The target was a START-like domain-containing protein from Prevotellaceae.

Target sequence: MSKQQVLIERELQSNSKDRIWSIISDTDKLSRWIADEIQEEGKKLHFIWGDLQSSHDSRMATIAKKVKYHYIRLKWTDEEDPNAFLELRMEKSSISDNYVLFITDFAEPDDIDTMEDLWADNLDRLHQFSGL

Starting nanobody sequence: QVQLVESVGGLVQPGDSLRLSCAASGPSFSNYNMAWFRQVPGKEREFVSHINTDGITFYADSVEGRFTISRDSAKRTVYLQMNTLAPEDTAAYYCAAKLRMRLGVSPASKYDSWGQGTLVTVSS

The two are predicted to dock like this:
């Protein structure tokens, strides 16, 4: 069954392109809001949820494309839908002068609500640690 | 939302084996980590076993080597094979599910869904 694209948007409380770029591209920063730990080796990112010394889950992604100050696109290595990806994109709002974060992800129709809740929780985590 | 139903437990003798199953309904079984917990009245719920979305398994020290967790994606079911049962294994057993990629998995573990529990009694 083909996955559907899901778009999540959140205006962030900053007009600093360096600050926004770091929260979407720096693995130390990403491990504050997307995963519990991220290990980087070349173009591969190993995401870990849980505690490495006890029960946990993990997922491997390849960095498909990275355009500084614009977006990072990842492809999960276990993904069977060739059109599916995860993308974090930053664009400046012409109205507020703040950056808007666009998250593009893919889900089966029945999973869309669950995925939106997951990203909302992650974005709340981002706000808690960064003020954004 | 995933819903979980455990099989009927039972009354068994020390040394016996018993297999529990937990059927999952709702979307996307493949996106959930599955686990078993157990609880003796008056005590906190105790971790027993966990199987992640890739089939990697984890066990509490007290059951490792005796219990085996497995999953069957086609049947949307997780199993707990319990061998060499002892009176200390008497408890209510609970199936639990946790969405992959969910943050905040400190020890109290934020499992999204729980079964109603099934009683396993190992006679003394």
């Amino acid at each position: 069954m083909s996955k559907q694209q899901v778009l999540i948007e959140r205006e962030l409380q900053s007009n600093s392109k360096d600050r926004i770029w770091s929260i979407i591209s720096d693995t130390d920063k990403l491990s504050r809001w997307i995963a519990d730990e991220i290990q980087e080796e070349g173009k591969k990112l190993h995401f870990i949820w849980g505690d490495l010394q006890s029960s946990h889950d993990s997922r491997m992604a390849t960095i498909a494309k990275k355009v500084k100050y614009h977006y990072i696109r990842l492809k999960w290595t276990d993904e069977e839908d060739p059109n599916a990806f995860l993308e974090l994109r930053m664009e400046k709002s012409s109205i507020s002068d703040n950056y808007v974060l666009f998250i593009t992800d893919f889900a089966e129709p029945d999973d869309i609500d669950t995925m939106e809740d997951l990203w909302a929780d992650n974005l709340d985590r981002l706000h808690q640690f960064s003020g954004l | 939302q995933v819903q979980l139903v455990e099989s009927v437990g039972g009354l068994v003798q020390p040394g016996d084996s018993l297999r529990l199953s937990c059927a999952a309904s709702g979307p996307s079984f493949s996106n959930y980590n599955m686990a078993w917990f157990r609880q003796v009245p008056g005590k906190e719920r105790e971790f027993v076993s966990h199987i992640n979305t890739d089939g990697i398994t984890f066990y509490a020290d007290s059951v490792e080597g005796r219990f085996t967790i497995s999953r069957d994606s086609a049947k949307r079911t997780v199993y707990l094979q319990m061998n060499t049962l002892a009176p200390e294994d008497t408890a209510a057993y609970y199936c639990a599910a946790k969405l992959r990629m969910r943050l905040g998995v400190s020890p109290a573990s934020k499992y999204d869904s729980w079964g109603q529990g099934t009683l396993v009694t190992v006679s003394s």

Every structure and outcome here is a computed view of the interface, not a laboratory measurement.

Under Y32R, the first round's edit, predicted affinity fell sharply. In the binder's CDR1, tyrosine had only grazed target T114, whereas arginine formed a salt bridge with target D111. Meanwhile, binder N33, N52 and T53 lost contact with target D57, although the binder's M101 backbone gained a hydrogen bond to it. An attractive charge pair did not guarantee a better interface.

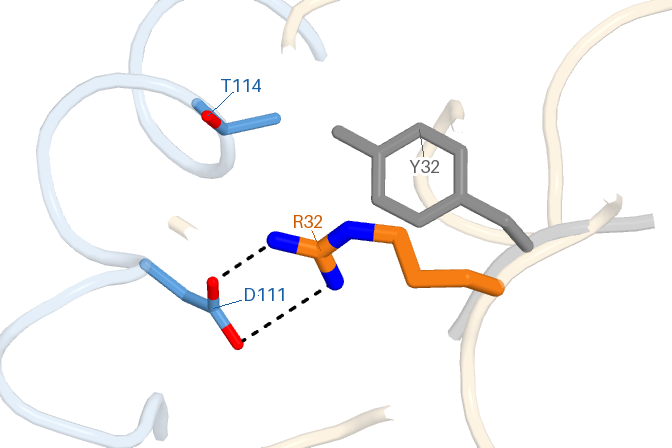
Y32R is shown near target D111 and T114, with the old side chain gray, the new one orange and target residues blue. In every panel, a dashed line is a polar contact in that particular model; only those that persist from model to model count as bonds in the text.

Computed binding for F58W+R100Y+M101L+R102Y was much weaker than for the start. Binder F58 had rested on target S54, S55 and H56, and binder M101 on target W49 and W76. The CDR3 arginines had formed salt bridges with target D78 and D121, which neutral tyrosines cannot replace. No reliable pose emerged to confirm that explanation.

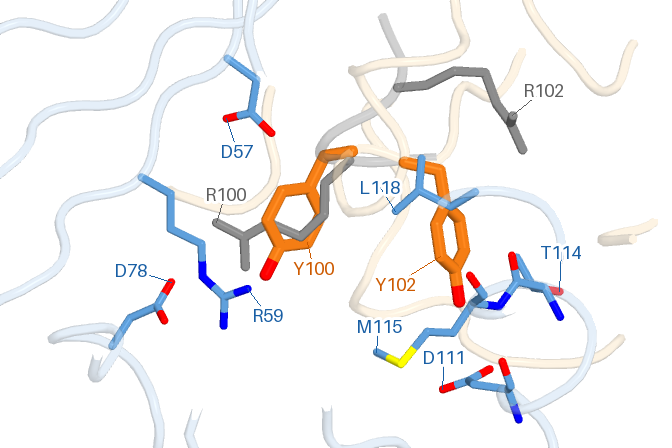
R102Y and R100Y are overlaid on the earlier pose, near target R59, D78 and L118.

S28H+R100I was predicted to weaken binding greatly. It replaced a serine that hydrogen-bonded to target D111 and the arginine paired with target D78. Losing partners for these acids may have hurt, but the variant's placement was uncertain.

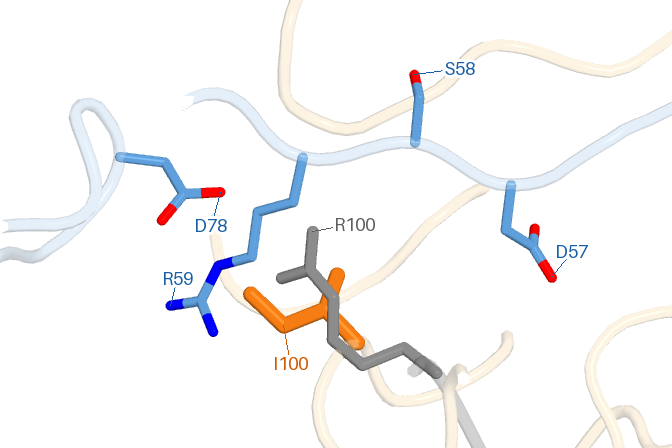
R100I is shown with target D57, S58, R59 and D78.

The expectation for P27H+Y32Q+M101L+L103I was also far weaker binding, with no dependable pose. Binder P27 had lain against target D110, and binder L103 against target W33, A35, D36 and R125. Both CDR3 edits kept hydrophobic character while altering shape, but their effects could not be separated from those in CDR1.

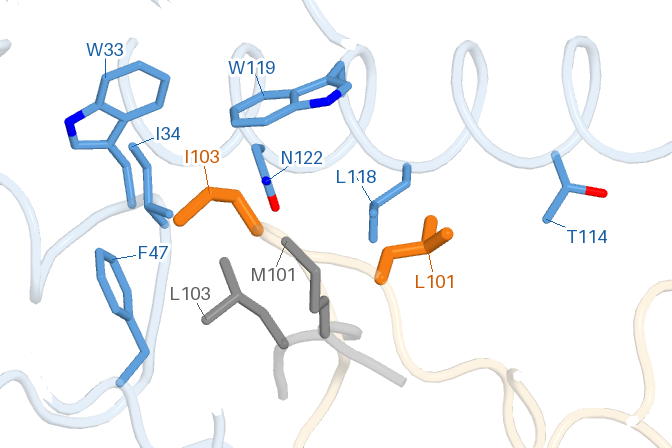
L103I and M101L are overlaid on the earlier pose, near target W33, I34 and L118.

Against the start, still the best design so far, T53G+L103E was modelled as much weaker. Glycine gave up threonine's hydrogen bond to target D57, glutamate only brushed target W49 and D57, and the binder shifted. A negative charge plausibly suited leucine's old site poorly, since that site was partly hydrophobic and included target D36.

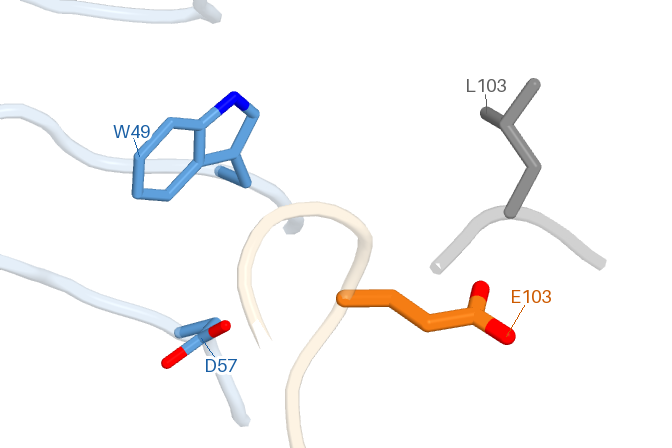
L103E is shown near target W49 and D57, with the old binder overlaid on the new pose.

Under Y32H+H50L+N52S+T53G, predicted affinity dropped steeply. In CDR2, H50 had leaned on target S55, while binder N52 and T53 had met target D57. Smaller side chains may have loosened this edge, though no trustworthy pose was available to show it.

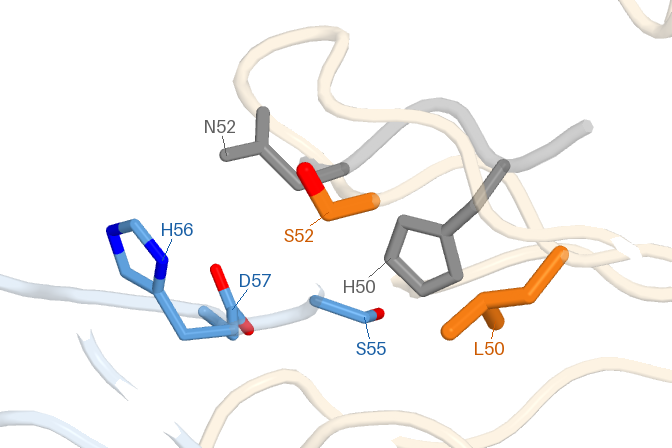
N52S and H50L are shown with target S55, H56 and D57.

Computed binding for L99H+R100E was far weaker. Leucine had touched target T114, and arginine had paired with target D78 despite lying close to the positive target R59. Reversing the charge could have traded one repulsion for another, but the new contacts could not be established.

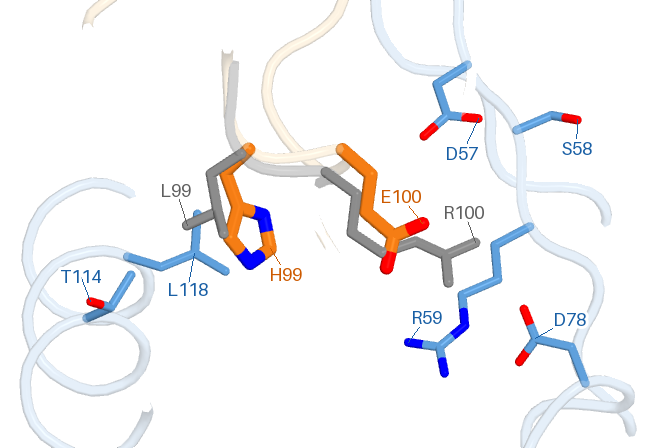
R100E and L99H are overlaid on the earlier pose, near target R59, D78 and T114.

N52K+D54N+F58S+R102I was predicted to weaken binding severely. Neutralizing binder D54 should have eased repulsion from target D57 and D78, but the round also removed the ring lying along target S54 to H56 and the charge paired with target D121. Without a credible pose, the cause stayed open.

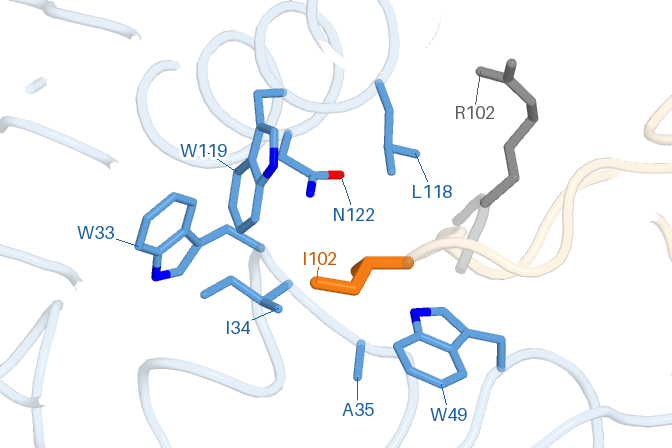
R102I is overlaid on the earlier pose, near target W33, W49 and L118.

The expectation for Y32E was much weaker binding. Tyrosine's light touch on target T114 vanished, glutamate found no lasting partner, and the pose moved. Repulsion from nearby target D111 was a possible cause. The start remained the best design so far.

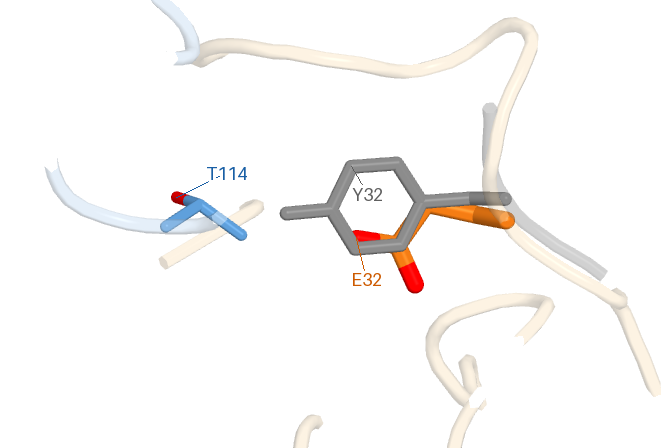
Y32E is shown with target T114.

Against the start, L99F was modelled as stronger and was carried forward. In CDR3, leucine had reached only target T114, whereas phenylalanine lay against target D111, T114, M115 and L118. The broad ring probably covered this helical surface more fully, and as the only edit, it could be credited with the gain.

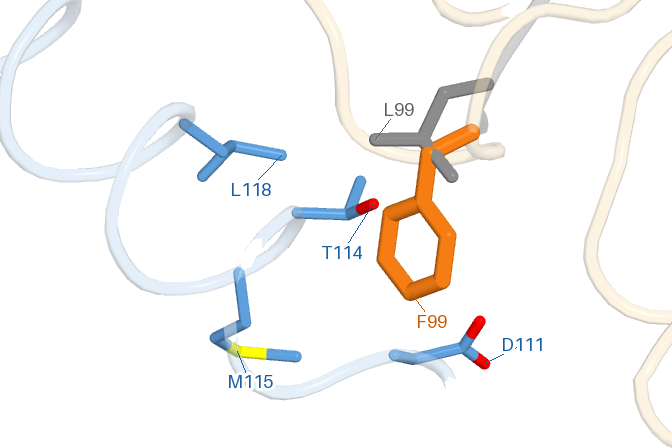
L99F is shown with target D111, T114, M115 and L118.

Under H50F+S106N, predicted affinity rose, and both edits were kept. Histidine had contacted target S55, and phenylalanine extended that packing to target H56. Binder position 106 had no stable contact before or after. Elsewhere, the binder's T53 backbone gained a hydrogen bond to target D57, and binder V105 met target G50. The ring offered the more visible explanation, but neither edit was tested alone.

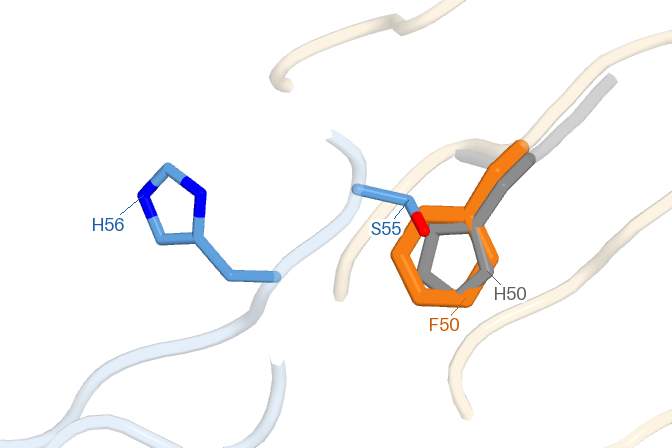
H50F is shown with target S55 and H56.

Computed binding for I56F was weaker, so the edit was dropped. Isoleucine in CDR2 had made no steady contact, and the new ring settled on target H56. However, binder F58 lost that same partner, and hydrogen bonds from binder N31 to target D111 and from the binder's T53 backbone to target D57 disappeared. These losses may have outweighed the gains here and elsewhere.

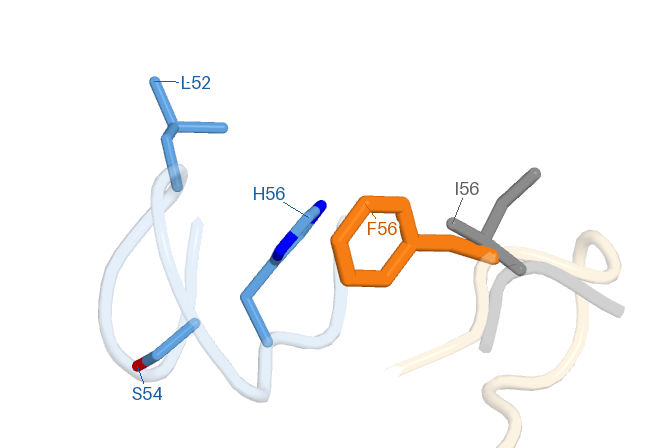
I56F is shown with target L52, S54 and H56.

Y32R+I56F+L103F+P107A was predicted to improve binding and became the best design so far. Binder Y32, by then hydrogen-bonded to target D111, gave way to a salt-bridging arginine, and binder F56 again met target H56. Binder F103 kept leucine's contacts with target I34, A35, D36 and R125 and added W33, while A107 lost proline's faint touch on target S55. Two edits that had hurt alone thus belonged to a favorable combination. Their surroundings probably mattered, though no single edit could claim the gain.

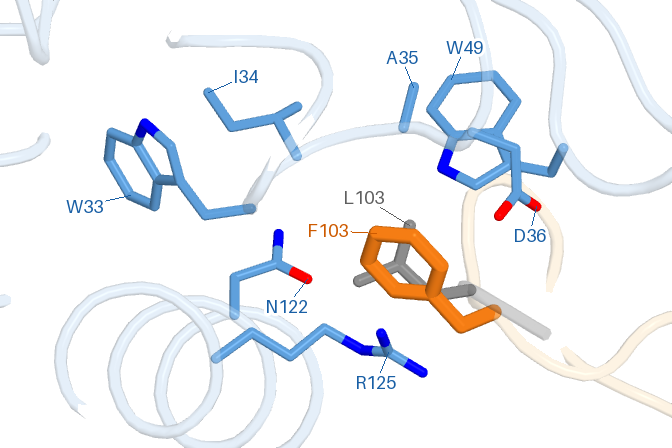
L103F is shown with target W33, I34, A35, D36 and R125.

Against that design, F50H+F99L was modelled as weaker, so both phenylalanines stayed. Histidine hydrogen-bonded to target S55 instead of packing against S55 and H56, and leucine retreated to target T114 alone. Reversing these earlier edits supported the inference that broad ring contacts were useful.

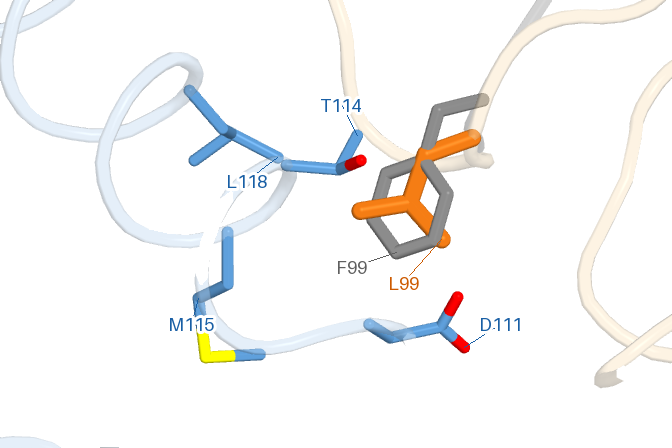
F99L is shown with target D111, T114, M115 and L118.

Under P27R+R32S+M101I+F103Y, predicted affinity fell a long way. Binder R27 gained a salt bridge to target E108, but S32 lost the one to target D111. Isoleucine kept only the packing against target W49, whereas methionine had also reached R59 and W76 and made backbone hydrogen bonds to W49 and D57. Tyrosine merely skimmed target D36, W49 and R125. The new charge pair apparently could not offset so much lost contact.

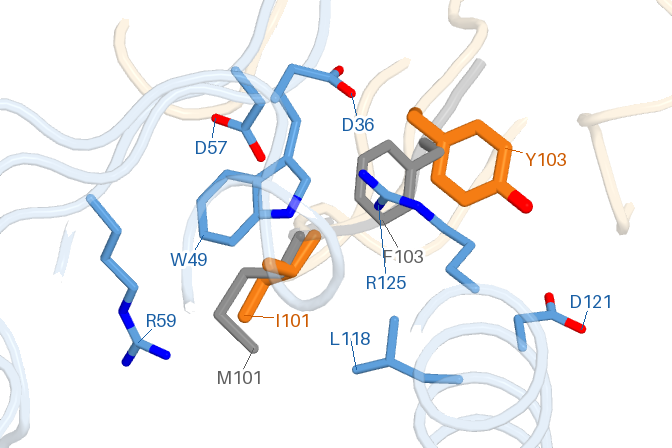
F103Y and M101I are shown with target D36, W49, R59 and R125.

Computed binding for N31R+F99I+M101W+F103Q was weaker. Arginine replaced a hydrogen bond to target D111 with salt bridges to D110 and D111, and glutamine hydrogen-bonded to target D36 and R125. Yet binder position 99 lost target M115 and L118, position 101 lost target W76, and position 103 lost target W33, I34 and A35. Added polar contacts seemed a poor exchange for hydrophobic packing.

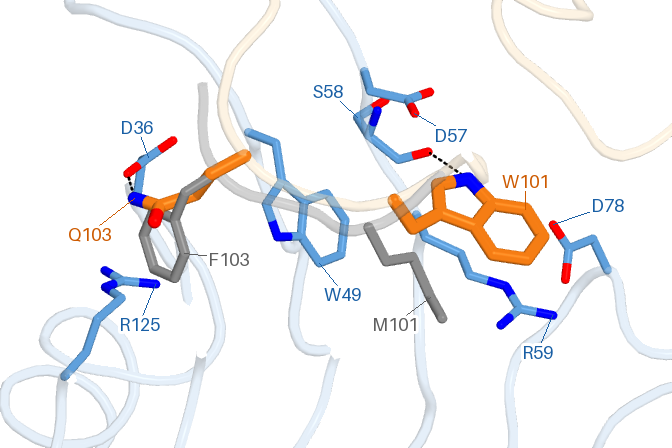
F103Q and M101W are shown with target D36, W49, R59 and R125.

R102L was predicted to weaken binding. Leucine preserved this CDR3 position's packing against target L118 but lost the salt bridge to target D121. This single edit suggested that arginine's charged tip contributed something its nonpolar stem could not.

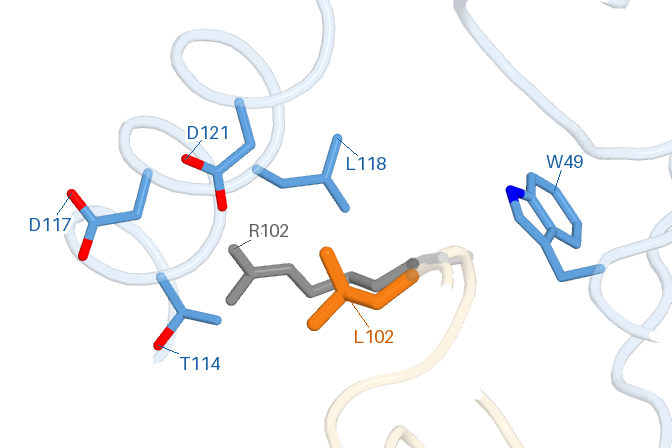
R102L is shown with target L118 and D121.

The expectation for R32N was weaker binding. Arginine's salt bridge to target D111 disappeared, the shorter, neutral asparagine held no steady contact, and binder F103 exchanged target W33 for W49. Arginine therefore appeared useful in this background, although it had been harmful in the starting design. The contacts did not fully explain that difference.

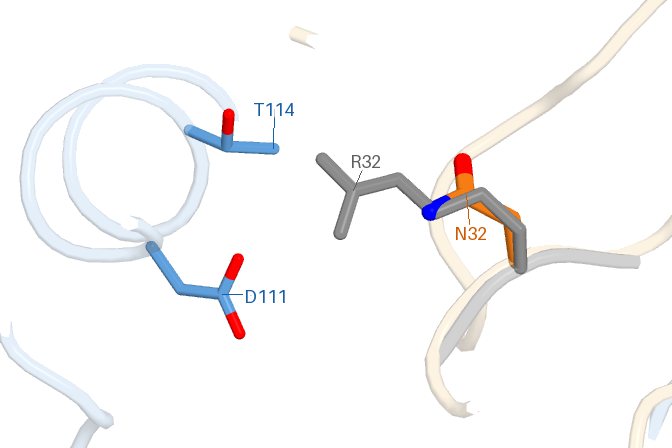
R32N is shown with target D111 and T114.

The best design overall came from round 13 and carried Y32R+H50F+I56F+L99F+L103F+S106N+P107A. It had a confidently modelled interface and was predicted to bind far better than the start.

Final sequence: QVQLVESVGGLVQPGDSLRLSCAASGPSFSNRNMAWFRQVPGKEREFVSFINTDGFTFYADSVEGRFTISRDSAKRTVYLQMNTLAPEDTAAYYCAAKFRMRFGVNAASKYDSWGQGTLVTVSS

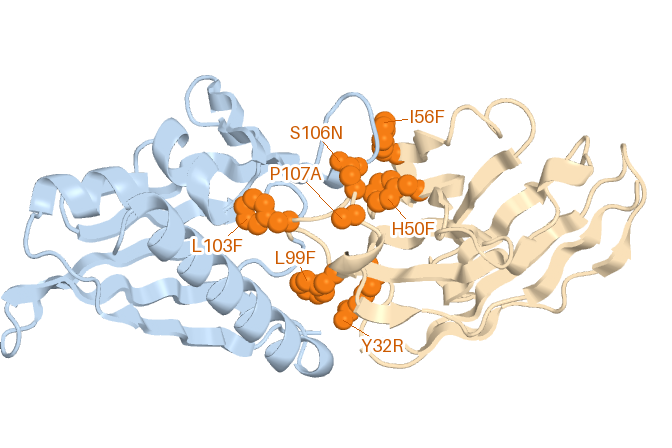
The final complex is shown with the target pale blue, the binder pale orange and side chains that differ from the start as orange spheres.

The predictions favored a binder whose CDR3 supplied well-fitted hydrophobic side chains: F99 against the target helix from D111 to L118, flexible M101 against target W49, R59 and W76, and F103 against target W33 to D36 and R125. Of these, only F99 was isolated by a single edit. In CDR2, they favored aromatic F50 and F58 along target S54 to H56, with binder F56 accepted only in combination.

Around that packing, they favored partners for the target's acids: binder R102 for D121, binder R100 for D78, and hydrogen-bonding S28 and N31 for D111, joined by binder R32 once the other edits were present. They argued against acidic side chains at binder position 32 and, less directly, at 100 and 103, against removing the CDR3 arginines, and against giving up hydrophobic contact to gain extra polar bonds.